Changing a nanobody against a replicative helicase loader/inhibitor

The target was the replicative helicase loader/inhibitor from Bacillota, possibly just one domain of it: MTNEQCQKMLDIIVGVYPSFLNGRDPKIVFRAWYRYLKDSDYEDTMKNLDKWIEENTYPPTIRDIKPWDPYAGLRKQ

The starting nanobody, numbered sequentially like the target: EVQLVESGGGLVQPGGSLRLSCAASGVTSDYSGMGWFRQAPGKGREFVATHERRGNVYRTNYADSVKGRFTISRDNAGNSVYLQMNSLRAEDTAVYYCLFDPDVGGSLDESNQYWGQGTQVTVSS

Modelled complex:
Amino acid sequence: MTNEQCQKMLDIIVGVYPSFLNGRDPKIVFRAWYRYLKDSDYEDTMKNLDKWIEENTYPPTIRDIKPWDPYAGLRKQ
Amino acid sequence: EVQLVESGGGLVQPGGSLRLSCAASGVTSDYSGMGWFRQAPGKGREFVATHERRGNVYRTNYADSVKGRFTISRDNAGNSVYLQMNSLRAEDTAVYYCLFDPDVGGSLDESNQYWGQGTQVTVSS
């Protein structure tokens, strides 16, 4: 995902979950999240986020929404 | 060490049904993926279906060629995955491999995926 896509995603999380930032600097949160999600597909990440929001009252961690790659083991063979 | 045991393969007529089972030993995780890939003779291993779990959130995915015919499910303990295969066709003939990933979304190291030894499915008129 792009820098702008990651910011759009985080804006949604902040908008839905008032406890997400918990007083932290938004720029620090963005840099941490972008480090782990910059190589992930935006649309797949957003599908996971949408599903998380439907099912949970608490904000996700990165692990809760980062796309899974079921092909990873095949590429290593 | 995780081990996978597949079962339920066999010979079936076109239009028939089979149910594949795969049991993972050793680990229960709220953040795990299971699924099925298949390999026909002379072809690469192809995606069939996946079931990923992230806490209380579940997501399934299917290859376009199997949508509406195959259903993936998981038991409540999350250690077994099933593939209900209906309306079977000759092109479904393959070795079906179970996949288990004990850490969806958290690992940067992709080496932690486990594969079963495969079960043969043959659809023959």

None of these binders was made or assayed, so every structure and effect on binding is a prediction.

The first design applied G33W, V57Y, G106E and E110F to the starting nanobody, our reference. Val57 in CDR2 had rested on the target's Lys51, Trp52 and Glu55, and Glu110 on Lys76, while the glycines grazed Trp68 and Arg63, respectively. The calculation strongly disfavored the set. No reliable pose emerged, perhaps because of the added bulk.

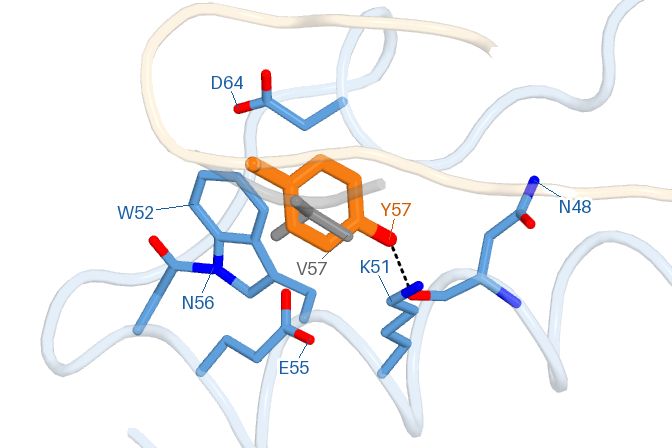
V57Y near target Lys51, Trp52 and Glu55, with the old side chain gray, the new orange and target residues blue. Only one of the repeated predictions is pictured each time, with dashes for its possible hydrogen bonds; the description keeps to bonds found in a majority of the models.

Next came R54I, V57I, G105D and L108S. In CDR2, Arg54 had hydrogen-bonded to the target backbone at Arg63, Asp64 and Lys66, and Val57 lay against Trp52's helix. In CDR3, Gly105 brushed Arg63 and Lys66, and Leu108 met Tyr36. Binding was predicted to diminish sharply. With the placement uncertain, no single change could be blamed.

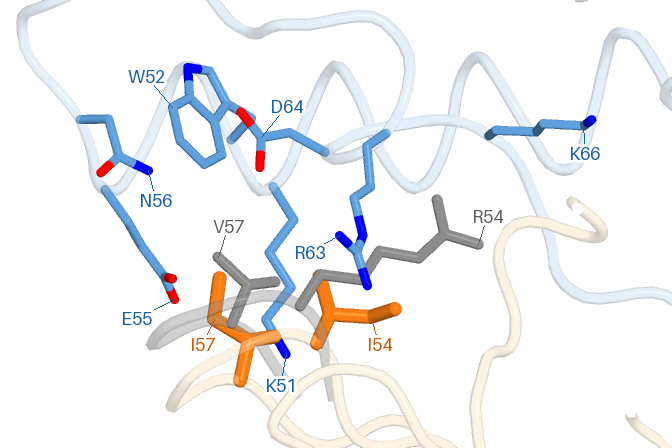
R54I and V57I near target Trp52, Arg63, Asp64 and Lys66.

Y31M and L99I altered a CDR1 tyrosine that lay against the target's Arg63 and hydrogen-bonded to Asp64, and a CDR3 leucine covering Trp68 and Pro70. The pair was computed to be unfavorable. Met31 hardly reached its partners and Ile99 kept only Pro70, losses that apparently outweighed a new salt bridge from binder Arg59 to Asp44.

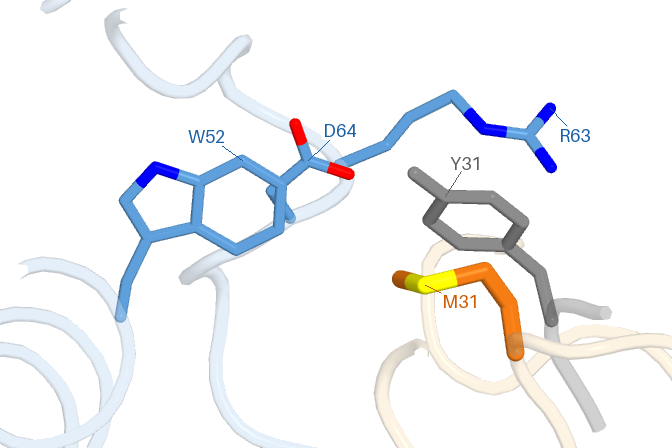
Y31M beside target Trp52, Arg63 and Asp64.

R59K changed a CDR2 arginine that hydrogen-bonded to the target's Asn48 and pressed against the similarly charged Lys47. Predicted binding was essentially unchanged. Lysine kept the bond and left Lys47, possibly trading lost packing for reduced repulsion.

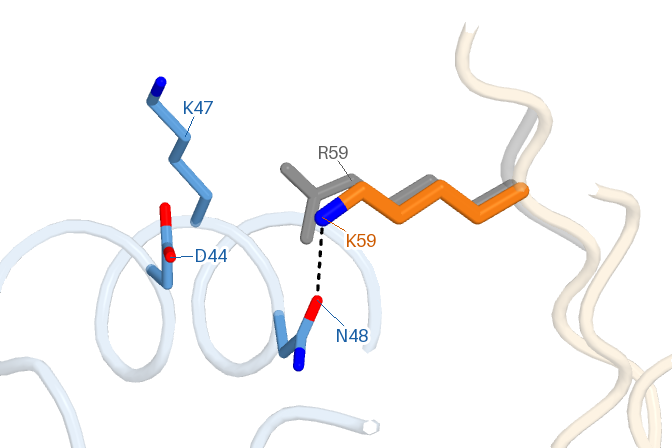
R59K beside target Asp44, Lys47 and Asn48.

Y31Q and R54N replaced two binder residues that converged on the target's Asp64, bonding to it and its neighborhood. The calculation disfavored this design. It gave no dependable pose; the smaller amides may have lacked the necessary reach.

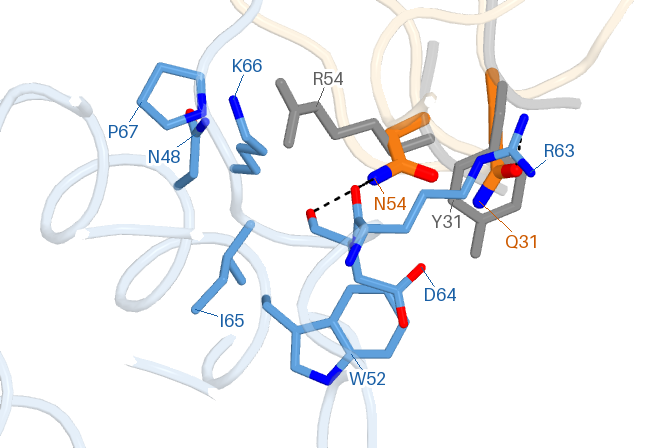
R54N and Y31Q near target Arg63, Asp64 and Lys66.

Y31N changed only the tyrosine facing the target's Arg63 and Asp64, and was predicted to diminish binding. Asn31 scarcely touched either, and binder Val57 lost contact with Trp52. As neither methionine nor asparagine preserved the contacts, the site probably suited a long ring tipped with a hydroxyl.

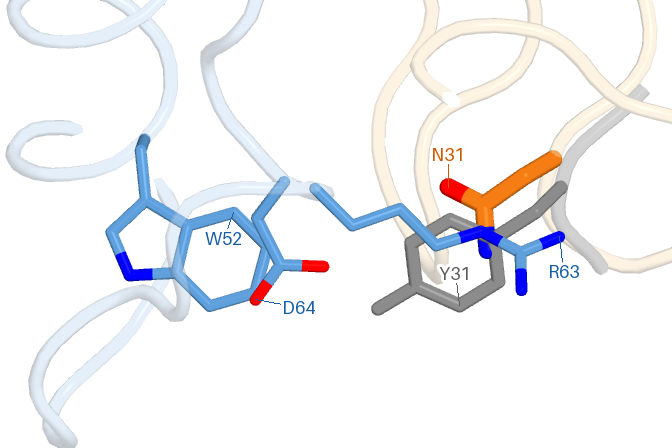
Y31N beside target Trp52, Arg63 and Asp64.

Another design combined N56S, V57P, V104P and S111E. The binder's Asn56 had hydrogen-bonded to the target's Asn56, Val57 and Val104 had leaned on Trp52 and Trp68, and Ser111 had skimmed Lys76. The combination was computed to be unfavorable. Its pose was unresolved, conceivably because the prolines constrained both loops.

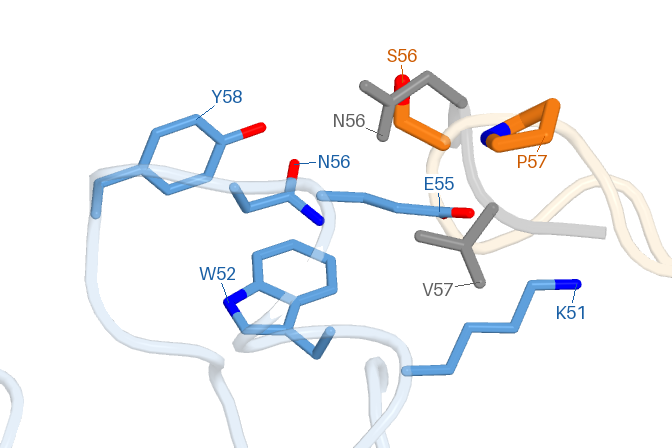
V57P and N56S near target Trp52, Glu55 and Asn56.

V57L and S111E enlarged the valine on the target's Lys51, Trp52 and Glu55, and added charge to the position fringing Lys76. The calculation disfavored them. Leu57 kept the same partners and Glu111 settled against Lys76, so the contacts left the decline unexplained.

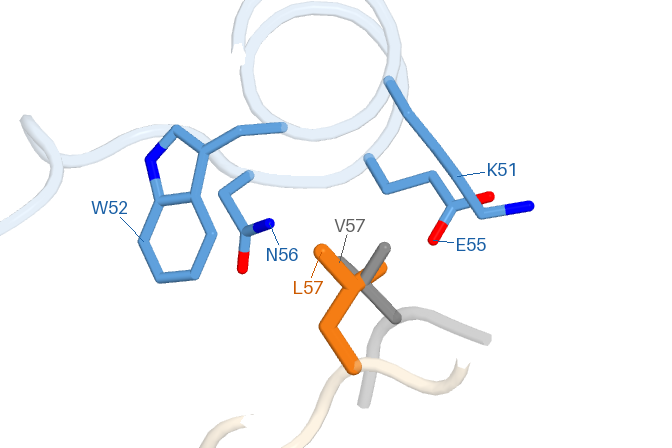
V57L against target Lys51, Trp52 and Glu55.

G106W put a large ring on CDR3, where glycine had only brushed the target's Arg63. The computed effect was neutral. Trp106 lay against Tyr36 and Arg63, suggesting that there was room here but little to gain.

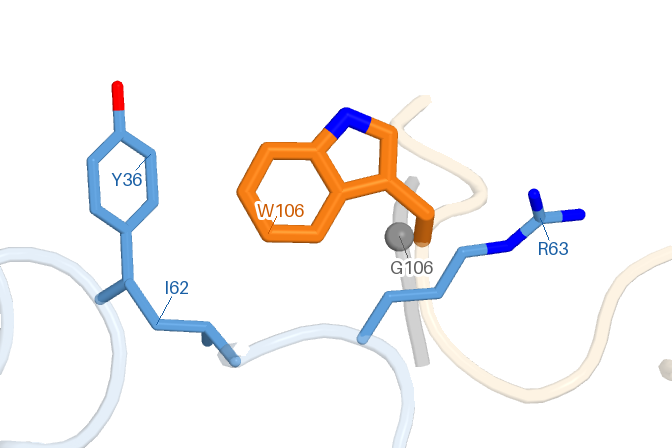
G106W beside target Tyr36, Ile62 and Arg63.

L99D and D109E changed the leucine over the target's Trp68 and Pro70, and an aspartate just within reach of Lys76. This was computed to be highly unfavorable. No convincing pose was found, plausibly because burying a charge against nonpolar rings is costly.

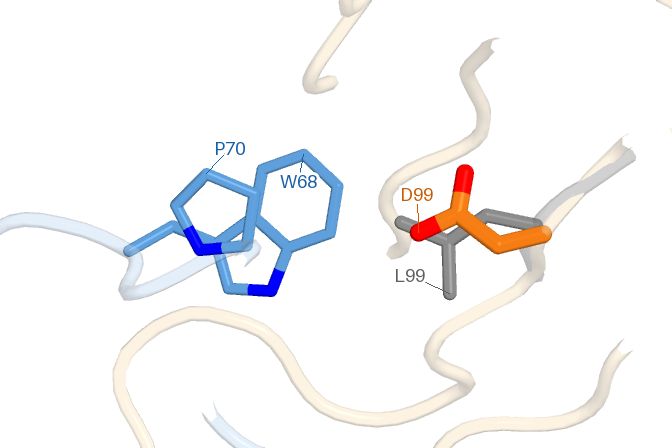
L99D beside target Trp68 and Pro70.

Y31Q returned alongside G33E, replacing the CDR1 tyrosine bonded to the target's Asp64 and the glycine beside Trp68. The pair was predicted to diminish binding greatly. The pose was again uncertain. Both designs that enlarged Gly33 fared very poorly, hinting at limited space, although neither changed it alone.

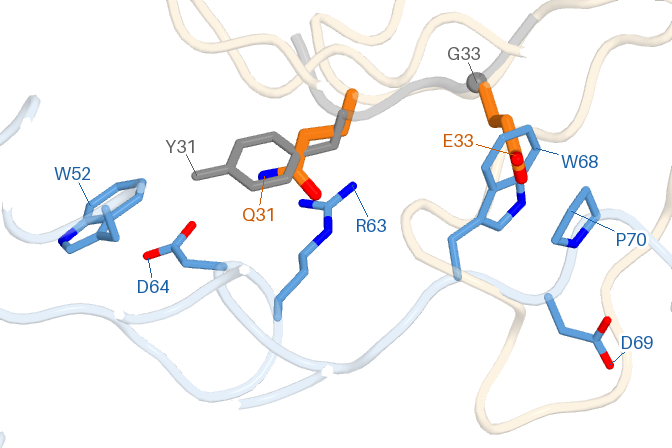
Y31Q and G33E, overlaid on the earlier pose, near target Arg63, Asp64 and Trp68.

R59T and V104F replaced the arginine by the target's Lys47 and Asn48, and the CDR3 valine on Trp68. The calculation favored this design, which became the reference. Thr59 kept both partners without the charge repulsion. Phe104 lay on Trp68 and bonded through its backbone to Arg63, while binder Arg54 lost its bond to that residue. Either charge relief or aromatic packing could have been responsible.

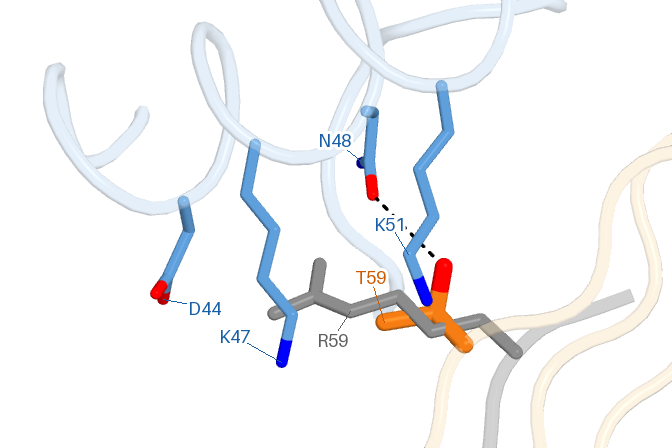
R59T beside target Asp44, Lys47, Asn48 and Lys51.

F104R then changed that phenylalanine on the target's Trp68, and was predicted to diminish binding. Arg104 retained the packing and the backbone bond to Arg63. Its positive charge may have been unwelcome near the target's Arg63 and Lys66.

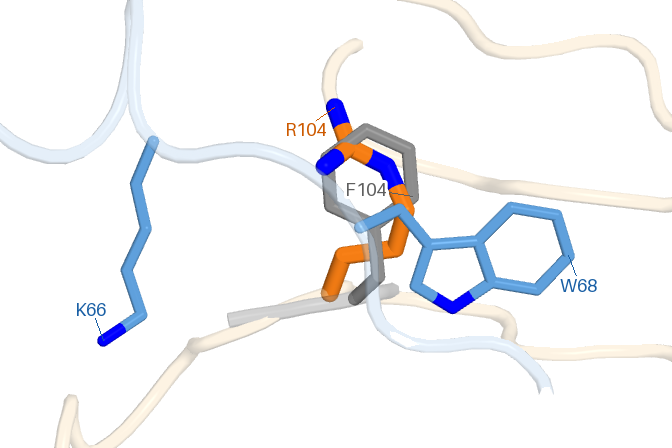
F104R beside target Lys66 and Trp68.

T50W and G106D altered a CDR2 threonine tucked against the target's Trp68 and Pro70, and the glycine near Arg63. The calculation heavily disfavored them. No trustworthy pose remained. Since position 106 had accommodated tryptophan, crowding at 50 seemed likely, though the new charge could also have contributed.

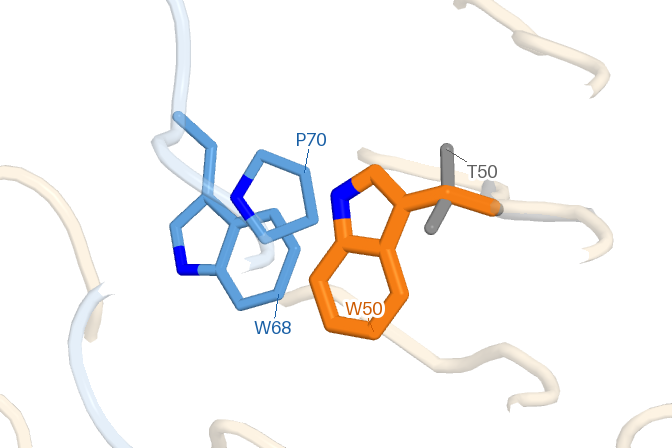
T50W beside target Trp68 and Pro70.

D101L replaced a CDR3 aspartate that both touched and hydrogen-bonded to the target's Trp68. It was computed to be unfavorable. Leucine kept the packing but lost the bond, suggesting that this tryptophan needed a polar partner as well as nonpolar cover.

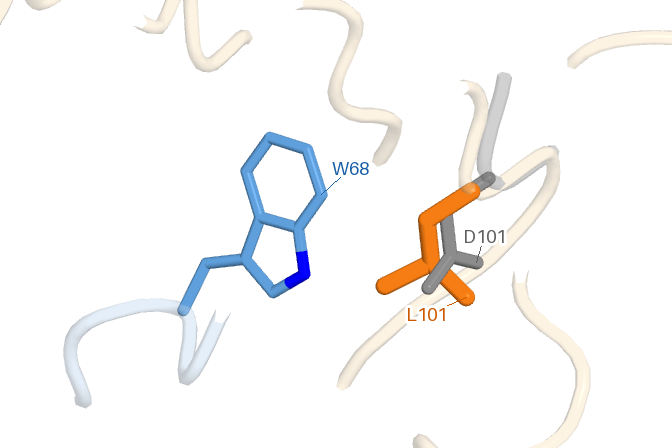
D101L beside target Trp68.

G55R added a side chain at a CDR2 position with no persistent target contact. It was predicted to boost binding substantially, and joined Thr59 and Phe104 in the reference. Arg55 lay against the target's Trp52 and formed a salt bridge with Asp64. Arginine probably suited the spot because its flat, charged tip can serve both an aromatic ring and an acid.

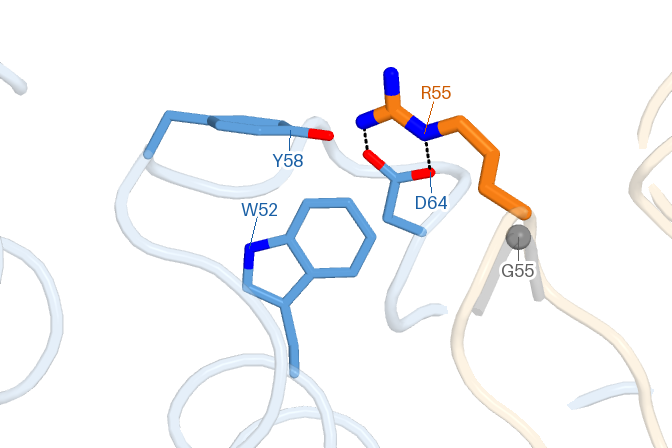
G55R beside target Trp52, Tyr58 and Asp64.

R54H, V57I, D103E and S111Y followed. Arg54 had touched the target's Asp64 and bonded to the Lys66 backbone, Val57 lay on Trp52's helix, Asp103 paired with Arg63, and Ser111 grazed Lys76. The set was computed to be favorable, and all four entered the reference. His54 and Glu103 preserved their contacts, Tyr111 stayed peripheral, and Ile57 also reached Asn48. Binder Glu52 gained a bond to the Trp68 backbone. The fit may have tightened, but no change could be credited individually.

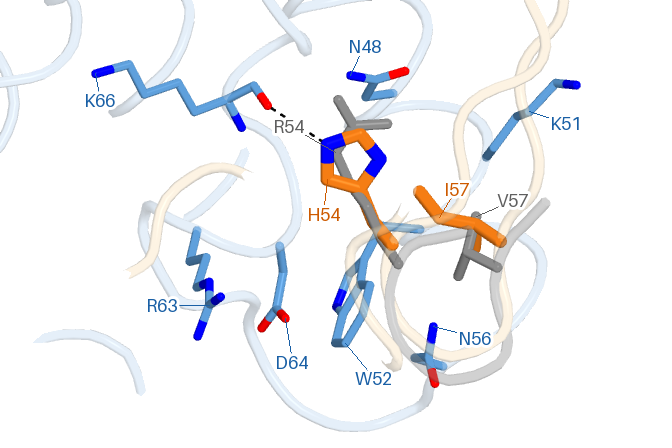
R54H and V57I near target Asn48, Trp52, Asp64 and Lys66.

T59Y enlarged the threonine that touched the target's Lys47 and bonded to Asn48. The calculation strongly disfavored it. Tyr59 met Lys51 and bonded to the backbones of Asn48 and Asp64, but His54 switched backbone partners, Arg55 left Trp52, and the bond between the two Asn56 residues vanished. The rigid ring had apparently displaced CDR2.

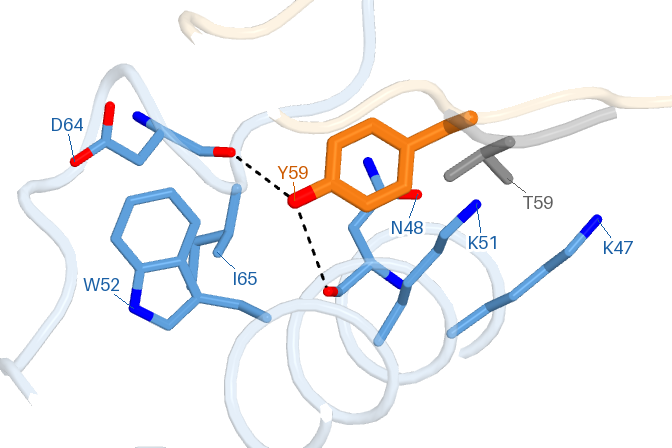
T59Y among target Lys47, Asn48, Lys51 and Asp64.

The best design overall carried R54H, G55R, V57I, R59T, D103E, F104 in place of the starting valine, and S111Y, and was strongly favored over the start, with a confidently modelled interface: EVQLVESGGGLVQPGGSLRLSCAASGVTSDYSGMGWFRQAPGKGREFVATHERHRNIYTTNYADSVKGRFTISRDNAGNSVYLQMNSLRAEDTAVYYCLFDPEFGGSLDEYNQYWGQGTQVTVSS

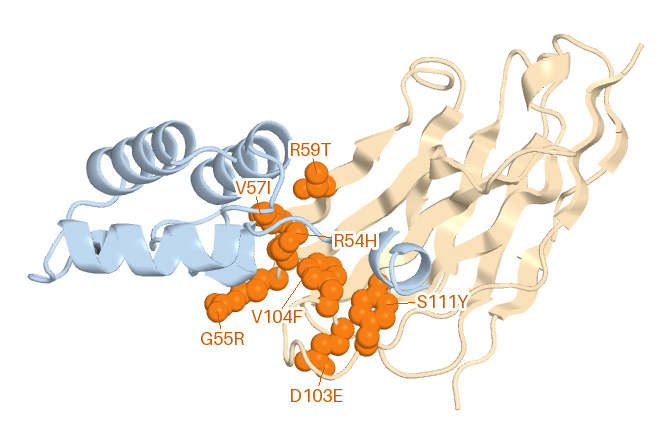
The final complex, with the target pale blue, the binder pale orange and the changed side chains as orange spheres.

Taken together, the predictions favored covering the target's Trp68 and Pro70 with the binder's compact Thr50 and nonpolar Leu99 and Phe104, while Asp101 supplied a hydrogen bond. Framework Phe37, Phe47 and Trp115, never varied, extended that cover across Pro70, Tyr71 and Leu74. Around the target's Trp52, Arg63 and Asp64, they favored Tyr31 and especially Arg55, the clearest single gain. The best design also held a hydrogen-bonding residue at 54, isoleucine at 57, an acid at 103 and a small, neutral threonine at 59.

The predictions argued against a rigid ring at 59, a positive charge at 104, and losing the hydrogen bonds at 31 or 101. Less certainly, since these changes came in groups, they argued against bulk at 33 or 50 and charge at 99. Extra contacts alone were not enough, particularly when they came at the expense of those already in place.